# Nanobody substitutions against a TP901-1 family phage major tail protein

Target, a phage major tail protein (TP901-1 family) from Lactobacillales: MAEAQKGIDVIWLFRLIEEEGTENAFKIAFQTEGELTETRDADSVATKDGSIRIPGALETEGSMTAIYSKNDPNDKKLREALRKGAKVGFWELDSAETNELGKYAATYYEGYVTERNKSFGAEDATEIEYTYSMEGEGQDGYATLSEEIERVVQYAFKDTTPVTGVPEG

Starting nanobody, numbered sequentially like the target: EVQLQASGGGLVQPGGSLRLSCAASGITIGRYDMSWYRQAPGKQREVVATIGLFGGKKYQDSVEGRFTISRDMAKNTVYLQMNSLKPEDTAVYFCNAEGFPPSLGEYWGQGTQVTVSS

Predicted structure:
Amino acid sequence: MAEAQKGIDVIWLFRLIEEEGTENAFKIAFQTEGELTETRDADSVATKDGSIRIPGALETEGSMTAIYSKNDPNDKKLREALRKGAKVGFWELDSAETNELGKYAATYYEGYVTERNKSFGAEDATEIEYTYSMEGEGQDGYATLSEEIERVVQYAFKDTTPVTGVPEG
Amino acid sequence: EVQLQASGGGLVQPGGSLRLSCAASGITIGRYDMSWYRQAPGKQREVVATIGLFGGKKYQDSVEGRFTISRDMAKNTVYLQMNSLKPEDTAVYFCNAEGFPPSLGEYWGQGTQVTVSS
């Protein structure tokens, strides 16, 4: 039976392609929002026999918003990746979907960080938003999470209630 | 050519320790979930421990607290430290690499025998 995916269950994970031989993939702490947009235009092309529609290339963009953490080394990595145009691996992970081996469903993309937005309001915590553009189609698979990430995901899932209900216990 | 070279098995008494090594070539282990599996005679191969892309470690219940998986990315090598060994740990142990994304493939090493008997 299909179930709605909850936004709290989806997180973005990252690793610079140049660091695949030395570093674990990582998360940005305190993610509050994420987005994935896939777009394909169908362009009209005039011919001598009339107009036809030709599908364009697939364009995939993602974004992640988080509460800014001072001196987060992972934020520094993404900021530097933006500044030098380094290629990044991105995982869109659904913490509520696991396979029979307990691995979590994820979609992997490669691309580039294209924008970093740091915003601050007098009454709000400072937020950071990263926007990224991916090459090609995502690849679905199942990933083993670290114990640290798994605890954060499971804690958030248990504390989050649908607007219409209160969970038991 | 991708190769996963497992070593470090042997004969040991109950309560003893062994350290298995899996040296990889042809892949970068940081792109793979790296696992140790084991297979006793007449039984199905079963996963014992996994270290994932994000550094997470998972263990079969029967070995948790006694076995530790680790890796050295600079040496492209995965280890399994096996302490407090029991006769039921007797098996051929295999190293496995499962890529993410799946297009990177899955690879198996040859086994190394671990025998726990008095």

Nothing was measured in a lab: all structures were computed, and each effect reflects how a structure prediction model judged the interface.

## Arg31→Lys, Leu53→Val and Gly56→Asp

This first candidate was predicted to strengthen binding and became the template. In CDR2, Gly56 had only grazed the target, whereas Asp56 packed against target Leu145, Ser146 and Ile149 and hydrogen-bonded to Ser146. Val53 preserved the backbone hydrogen bond to target Ala25. In CDR1, Lys31 kept the salt bridge to target Glu20 but lost the one to Glu110. The new Asp56 contacts seemed the likeliest benefit, though no substitution was tested alone.

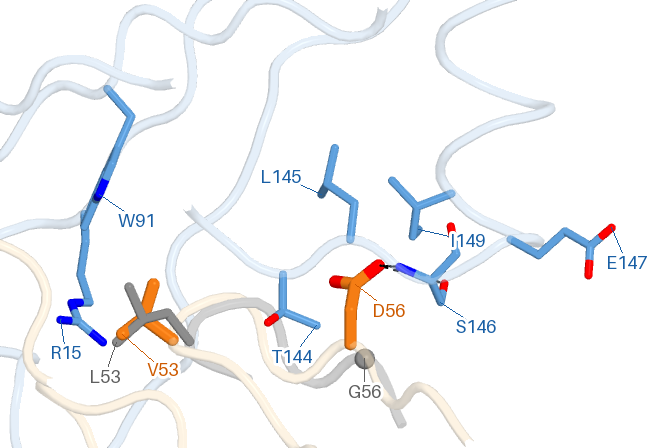
Leu53→Val and Gly56→Asp near target Trp91, Leu145 and Ser146, with old side chains gray, new ones orange and target residues blue. Throughout, dashed lines are the polar contacts of just the one model drawn; only those that persist from model to model count as bonds in the text.

## Phe54→Ser and Pro102→Lys

This pair was computed to be unfavorable. Phe54, in CDR2, had lain against target Leu13, Ala25, Trp91, Ala143 and Leu145, and serine reached only Ala25. Lys102, in CDR3, gained a backbone hydrogen bond to target Asp140, which probably could not compensate for uncovering that hydrophobic patch.

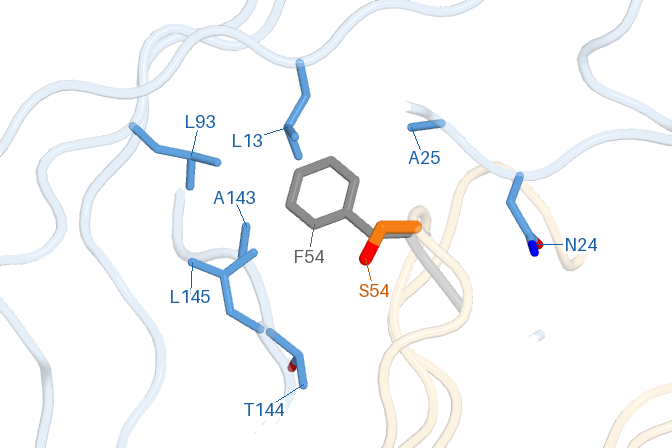
Phe54→Ser beside target Leu13, Ala25 and Leu145.

## Thr28→Val, Gly52→Lys and Gly55→Leu

Together these were predicted to weaken binding greatly, and no reliable pose emerged. The original residues had only brushed the target: Thr28 at Glu20 and Gly21, Gly52 at Thr144, and Gly55 at Asn24. Bulk replacing a glycine may have crowded CDR2, but the contacts could not identify the cause.

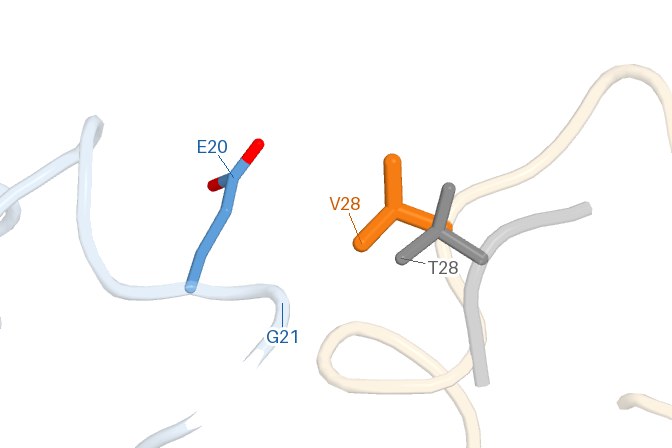
Thr28→Val near target Glu20 and Gly21.

## Lys31→Asn, Asp33→Pro and Asp56→Ala

The combination was computed to be highly unfavorable, leaving the nanobody without a dependable placement. It removed the charges behind two salt bridges, Lys31 to target Glu20 and Asp33 to target Lys103, along with the side chains hydrogen-bonding to target Thr144 and Ser146. Losing so many polar anchors at once was a plausible explanation.

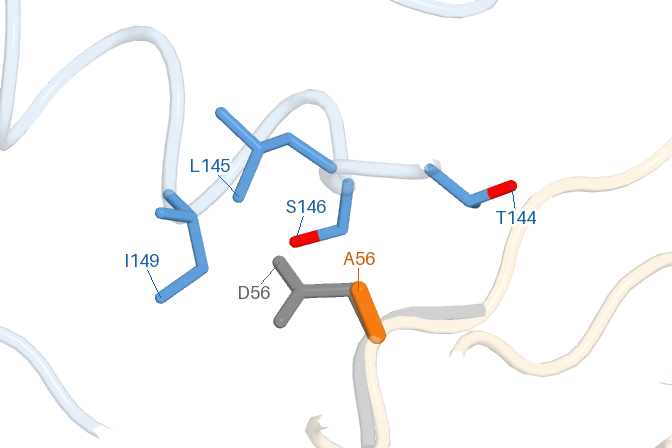
Asp56→Ala, overlaid on the earlier design's pose, near target Leu145 and Ser146.

## Lys57→Thr and Lys58→Leu

These CDR2 substitutions were predicted to strengthen binding, and both entered the template. Lys57 had scarcely reached target Ser146, and threonine made no consistent contact. Leu58 still packed on target Thr144 but gave up a hydrogen bond to the Gly102 backbone. A nonpolar side chain may suit the threonine's methyl group, although the contacts did not really explain the gain.

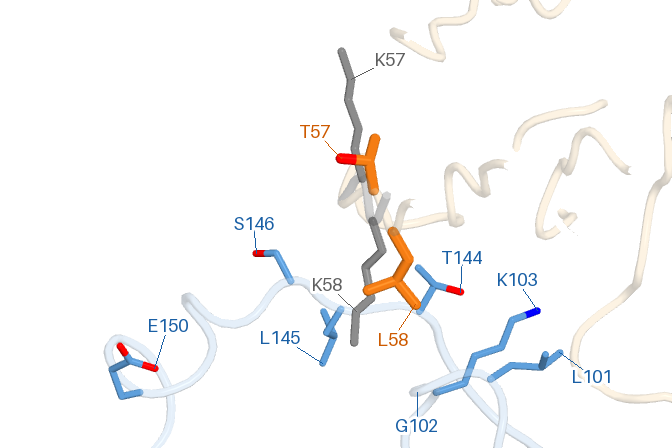
Lys58→Leu and Lys57→Thr near target Gly102, Thr144 and Ser146.

## Phe100→Trp

This single CDR3 substitution was computed to be favorable and was carried forward. Like phenylalanine, tryptophan packed against target Trp91, Tyr108, Gly141, Tyr142 and Ala143. It shed contacts with target Ala106, Thr107 and Asp140 but added a backbone hydrogen bond with target Arg15, while the nanobody's Gly30 lost its own. The broader ring presumably fitted this aromatic surface better.

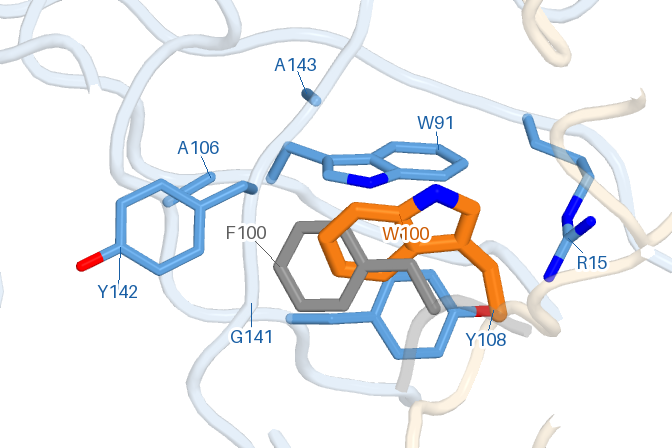
Phe100→Trp among target Arg15, Trp91, Tyr108 and Tyr142.

## Asp33→His

Histidine at this CDR1 position was predicted to weaken binding sharply. It packed on target Thr144 and hydrogen-bonded to its backbone, but the salt bridge to target Lys103 disappeared, as did the one between Asp56 and target Lys27. A mostly neutral ring apparently could not replace a carboxylate facing a lysine.

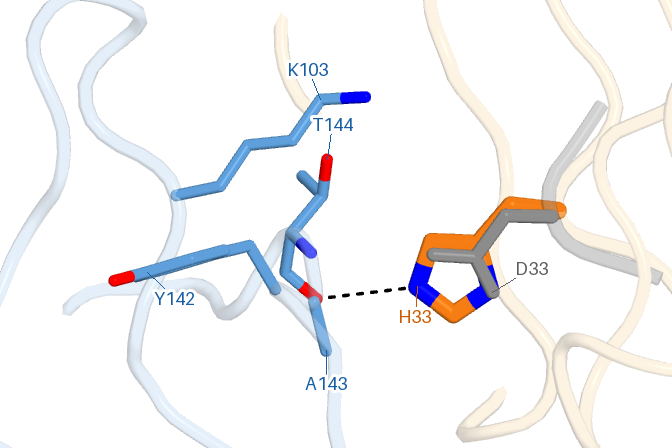
Asp33→His beside target Lys103 and Thr144.

## Thr50→Ala and Pro101→Trp

This candidate was computed to be strongly unfavorable. Ala50, in CDR2, lost threonine's packing on target Thr144. Trp101, in CDR3, kept proline's contact with target Tyr108 and added Gln139, but the nanobody's Glu98 lost its salt bridge to target Lys103. Either the missing packing or a loop loosened by losing proline could have been responsible.

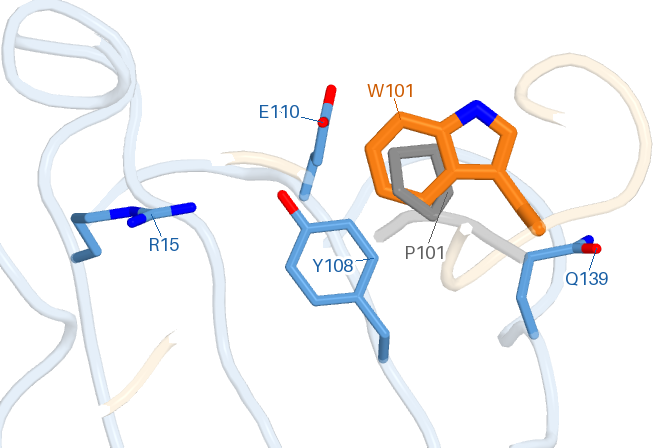
Pro101→Trp near target Tyr108 and Gln139.

## Gly55→Asp

Predicted binding was essentially unchanged by this substitution, so the template kept glycine. Asp55 packed on target Asn24, which glycine had only skimmed, while framework Met73 lost its contact with that same residue. One contact seemed simply to replace another.

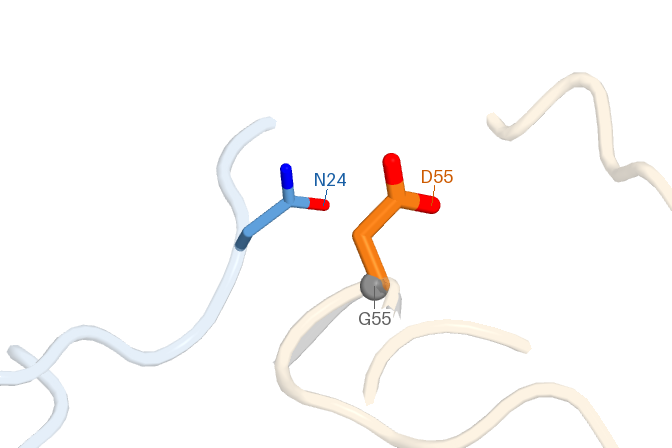
Gly55→Asp next to target Asn24.

## Gly30→His and Trp100→Phe

A large weakening of binding was predicted for this pair. His30, in CDR1, added packing and hydrogen bonds at target Glu20 and Gly21, but Met73 lost target Gly21, and Val53 and Phe54 lost packing on target Ala25 and Phe26. Phe100 lacked the backbone bond to target Arg15. Because phenylalanine had served in earlier templates, the size of the drop suggested that His30 also contributed.

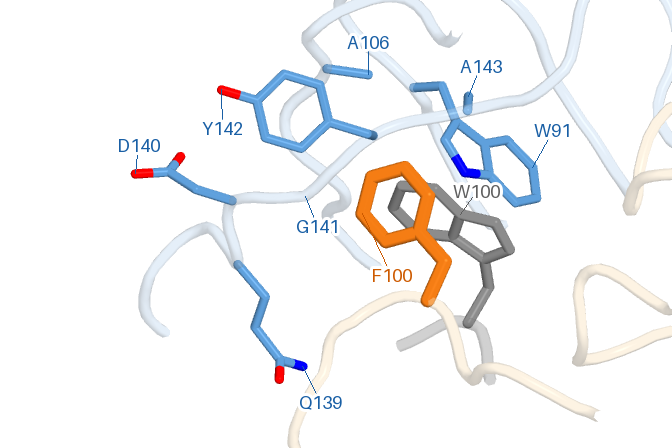
Trp100→Phe beside target Trp91, Tyr142 and Ala143.

## Asp56→Ala and Ser103→Leu

These two were computed to be very unfavorable. Ala56 still packed on target Leu145 and Ser146 but lost the salt bridge to Lys27 and the hydrogen bond to the Ser146 backbone. In CDR3, Leu103 replaced serine's hydrogen bonding to target Gln139 with packing alone. Nonpolar contact appeared a poor exchange, though the two losses could not be separated.

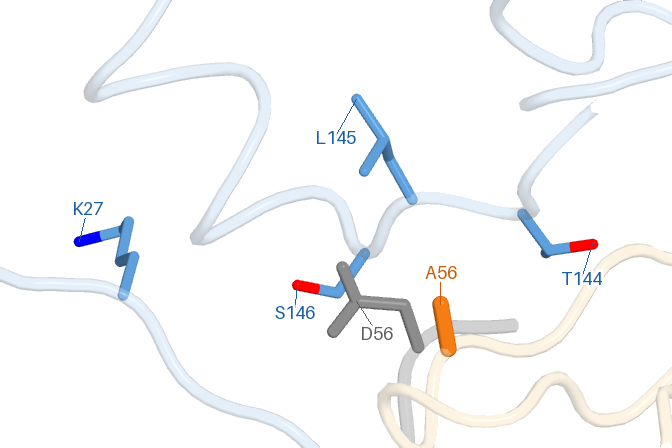
Asp56→Ala near target Lys27, Leu145 and Ser146.

## Thr28→Pro, Gly52→Pro and Phe54→Leu

This trio was predicted to weaken binding considerably, and the pose shifted. Pro28 made no lasting contact, Pro52 pressed on target Thr144, and Leu54 kept part of the hydrophobic patch but left target Ala25 and Phe26. Asp33 lost its bonds to target Lys103 and Thr144, perhaps because proline reshaped the neighboring CDR2.

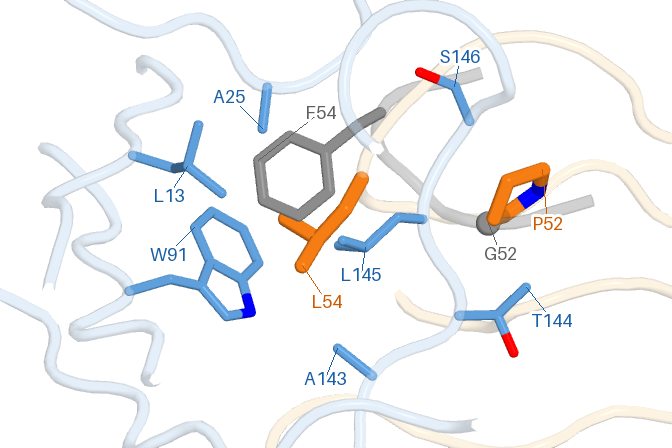
Phe54→Leu and Gly52→Pro near target Leu13, Trp91 and Thr144.

## Asp33→Leu

On its own, this substitution was computed to be severely unfavorable, with no trustworthy pose. Leucine is close to aspartate in shape, but its side chain can neither pair with target Lys103 nor hydrogen-bond to Thr144. Alongside the histidine result, this pointed to a need for the carboxylate.

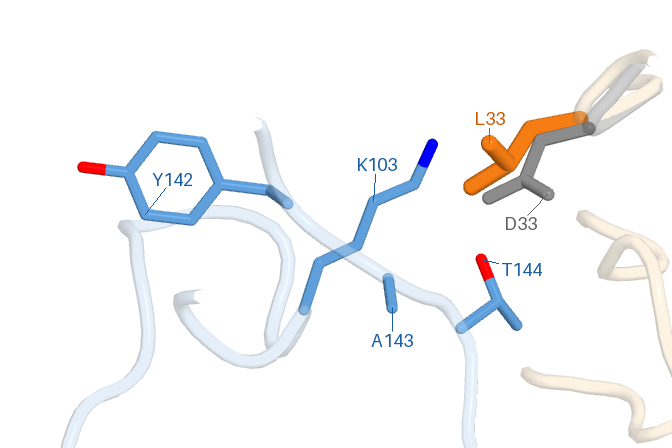
Asp33→Leu, overlaid on the earlier design's pose, beside target Lys103 and Thr144.

## Gly52→Ala, Val53→Leu and Phe54→Arg

Binding was predicted to weaken drastically with these three, and the model could not settle on a pose. Leu53 had been tolerated in the starting design, so suspicion fell on the other two. Arginine would bring charge to the hydrophobic patch around target Leu13 and Trp91, and alanine might crowd the space by target Thr144.

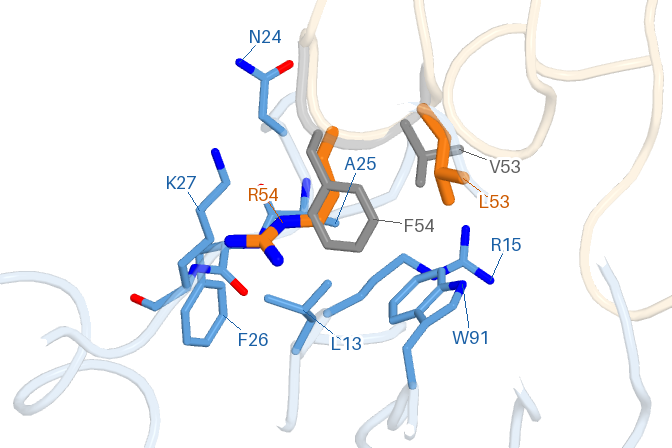
Phe54→Arg and Val53→Leu, overlaid on the earlier design's pose, near target Leu13, Ala25 and Trp91.

## Gly30→Arg, Phe54→Met and Leu58→Ser

This set was computed to be deeply unfavorable. Arg30 made new contacts from target Gly21 through Asn24, but Met73 lost its packing on Gly21 and Thr22. Met54 no longer reached target Trp91 or Leu145, and Ser58 hardly met target Thr144. The added polar contacts seemingly did not repay the lost packing.

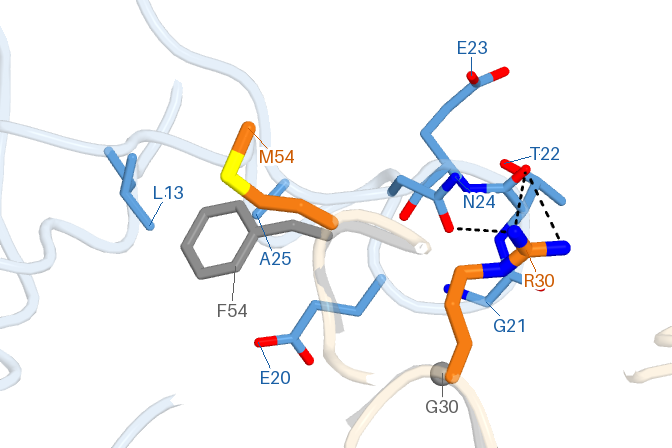
Phe54→Met and Gly30→Arg near target Leu13, Gly21, Thr22 and Ala25.

## Thr28→Lys

This CDR1 substitution was computed to be roughly neutral and was not kept. Lysine packed on target Gly21, which Met73 relinquished, and formed no salt bridge with nearby target Glu20. The position appeared to be peripheral.

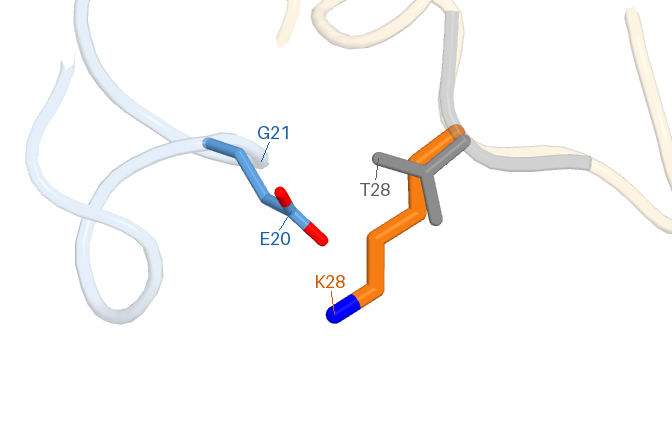
Thr28→Lys beside target Glu20 and Gly21.

## Phe54→Lys and Asp56→Glu

The pair was predicted to weaken binding heavily and gave no credible pose. Glutamate kept the charge that had paired with target Lys27, though its extra length might have disturbed the bond to Ser146. Lysine in place of the ring covering target Leu13, Phe26 and Trp91 seemed the likelier problem.

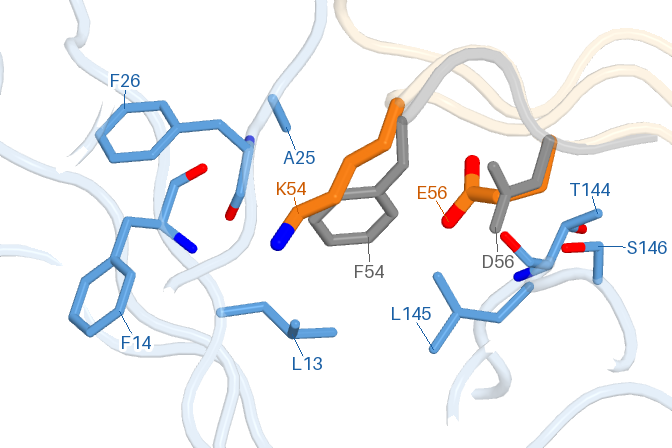
Phe54→Lys and Asp56→Glu, overlaid on the earlier design's pose, near target Leu13, Phe26 and Ser146.

## The final template and what the target wants

The best design overall carried Arg31→Lys, Leu53→Val, Gly56→Asp, Lys57→Thr, Lys58→Leu and Phe100→Trp. It had a confidently modelled interface and was predicted to bind far more strongly than the starting nanobody.

Final sequence: EVQLQASGGGLVQPGGSLRLSCAASGITIGKYDMSWYRQAPGKQREVVATIGVFGDTLYQDSVEGRFTISRDMAKNTVYLQMNSLKPEDTAVYFCNAEGWPPSLGEYWGQGTQVTVSS

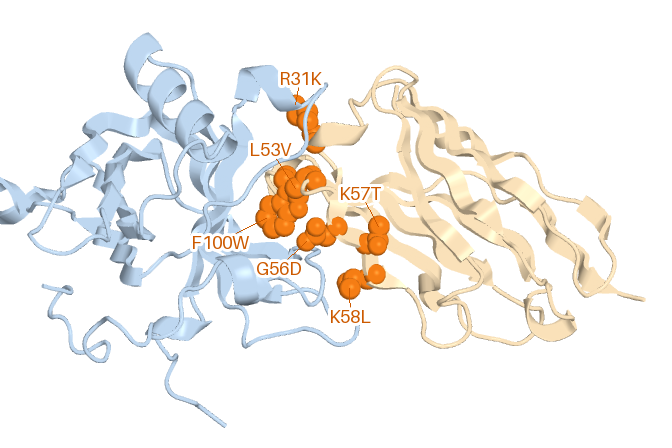
The final complex, with the target pale blue, the nanobody pale orange and side chains differing from the start as orange spheres.

The predictions favored two aromatic anchors around target Trp91: Trp100, extending to target Tyr108 and Tyr142, and Phe54, covering target Leu13, Phe26 and Leu145. Every replacement of Phe54 fared worse, though always alongside other substitutions.

Around these, they favored complementary charges. Asp33, facing target Lys103, had the clearest support. Asp56 paired with target Lys27, Glu98 with target Lys103, and Lys31 with target Glu20. The preferred design also had Thr50 and Leu58 packing on target Thr144, Val53 bonding through its backbone to target Ala25, and Ser103 hydrogen-bonding to target Gln139.

The computed results argued against removing the Asp33 carboxylate and, less conclusively, against polar or charged residues at position 54, nonpolar replacements for Asp56 or Ser103, and anything larger than glycine at positions 30 and 52. Lysine at 28 and aspartate at 55 were tolerated without benefit, and extra contacts were generally not worth the loss of an existing anchor.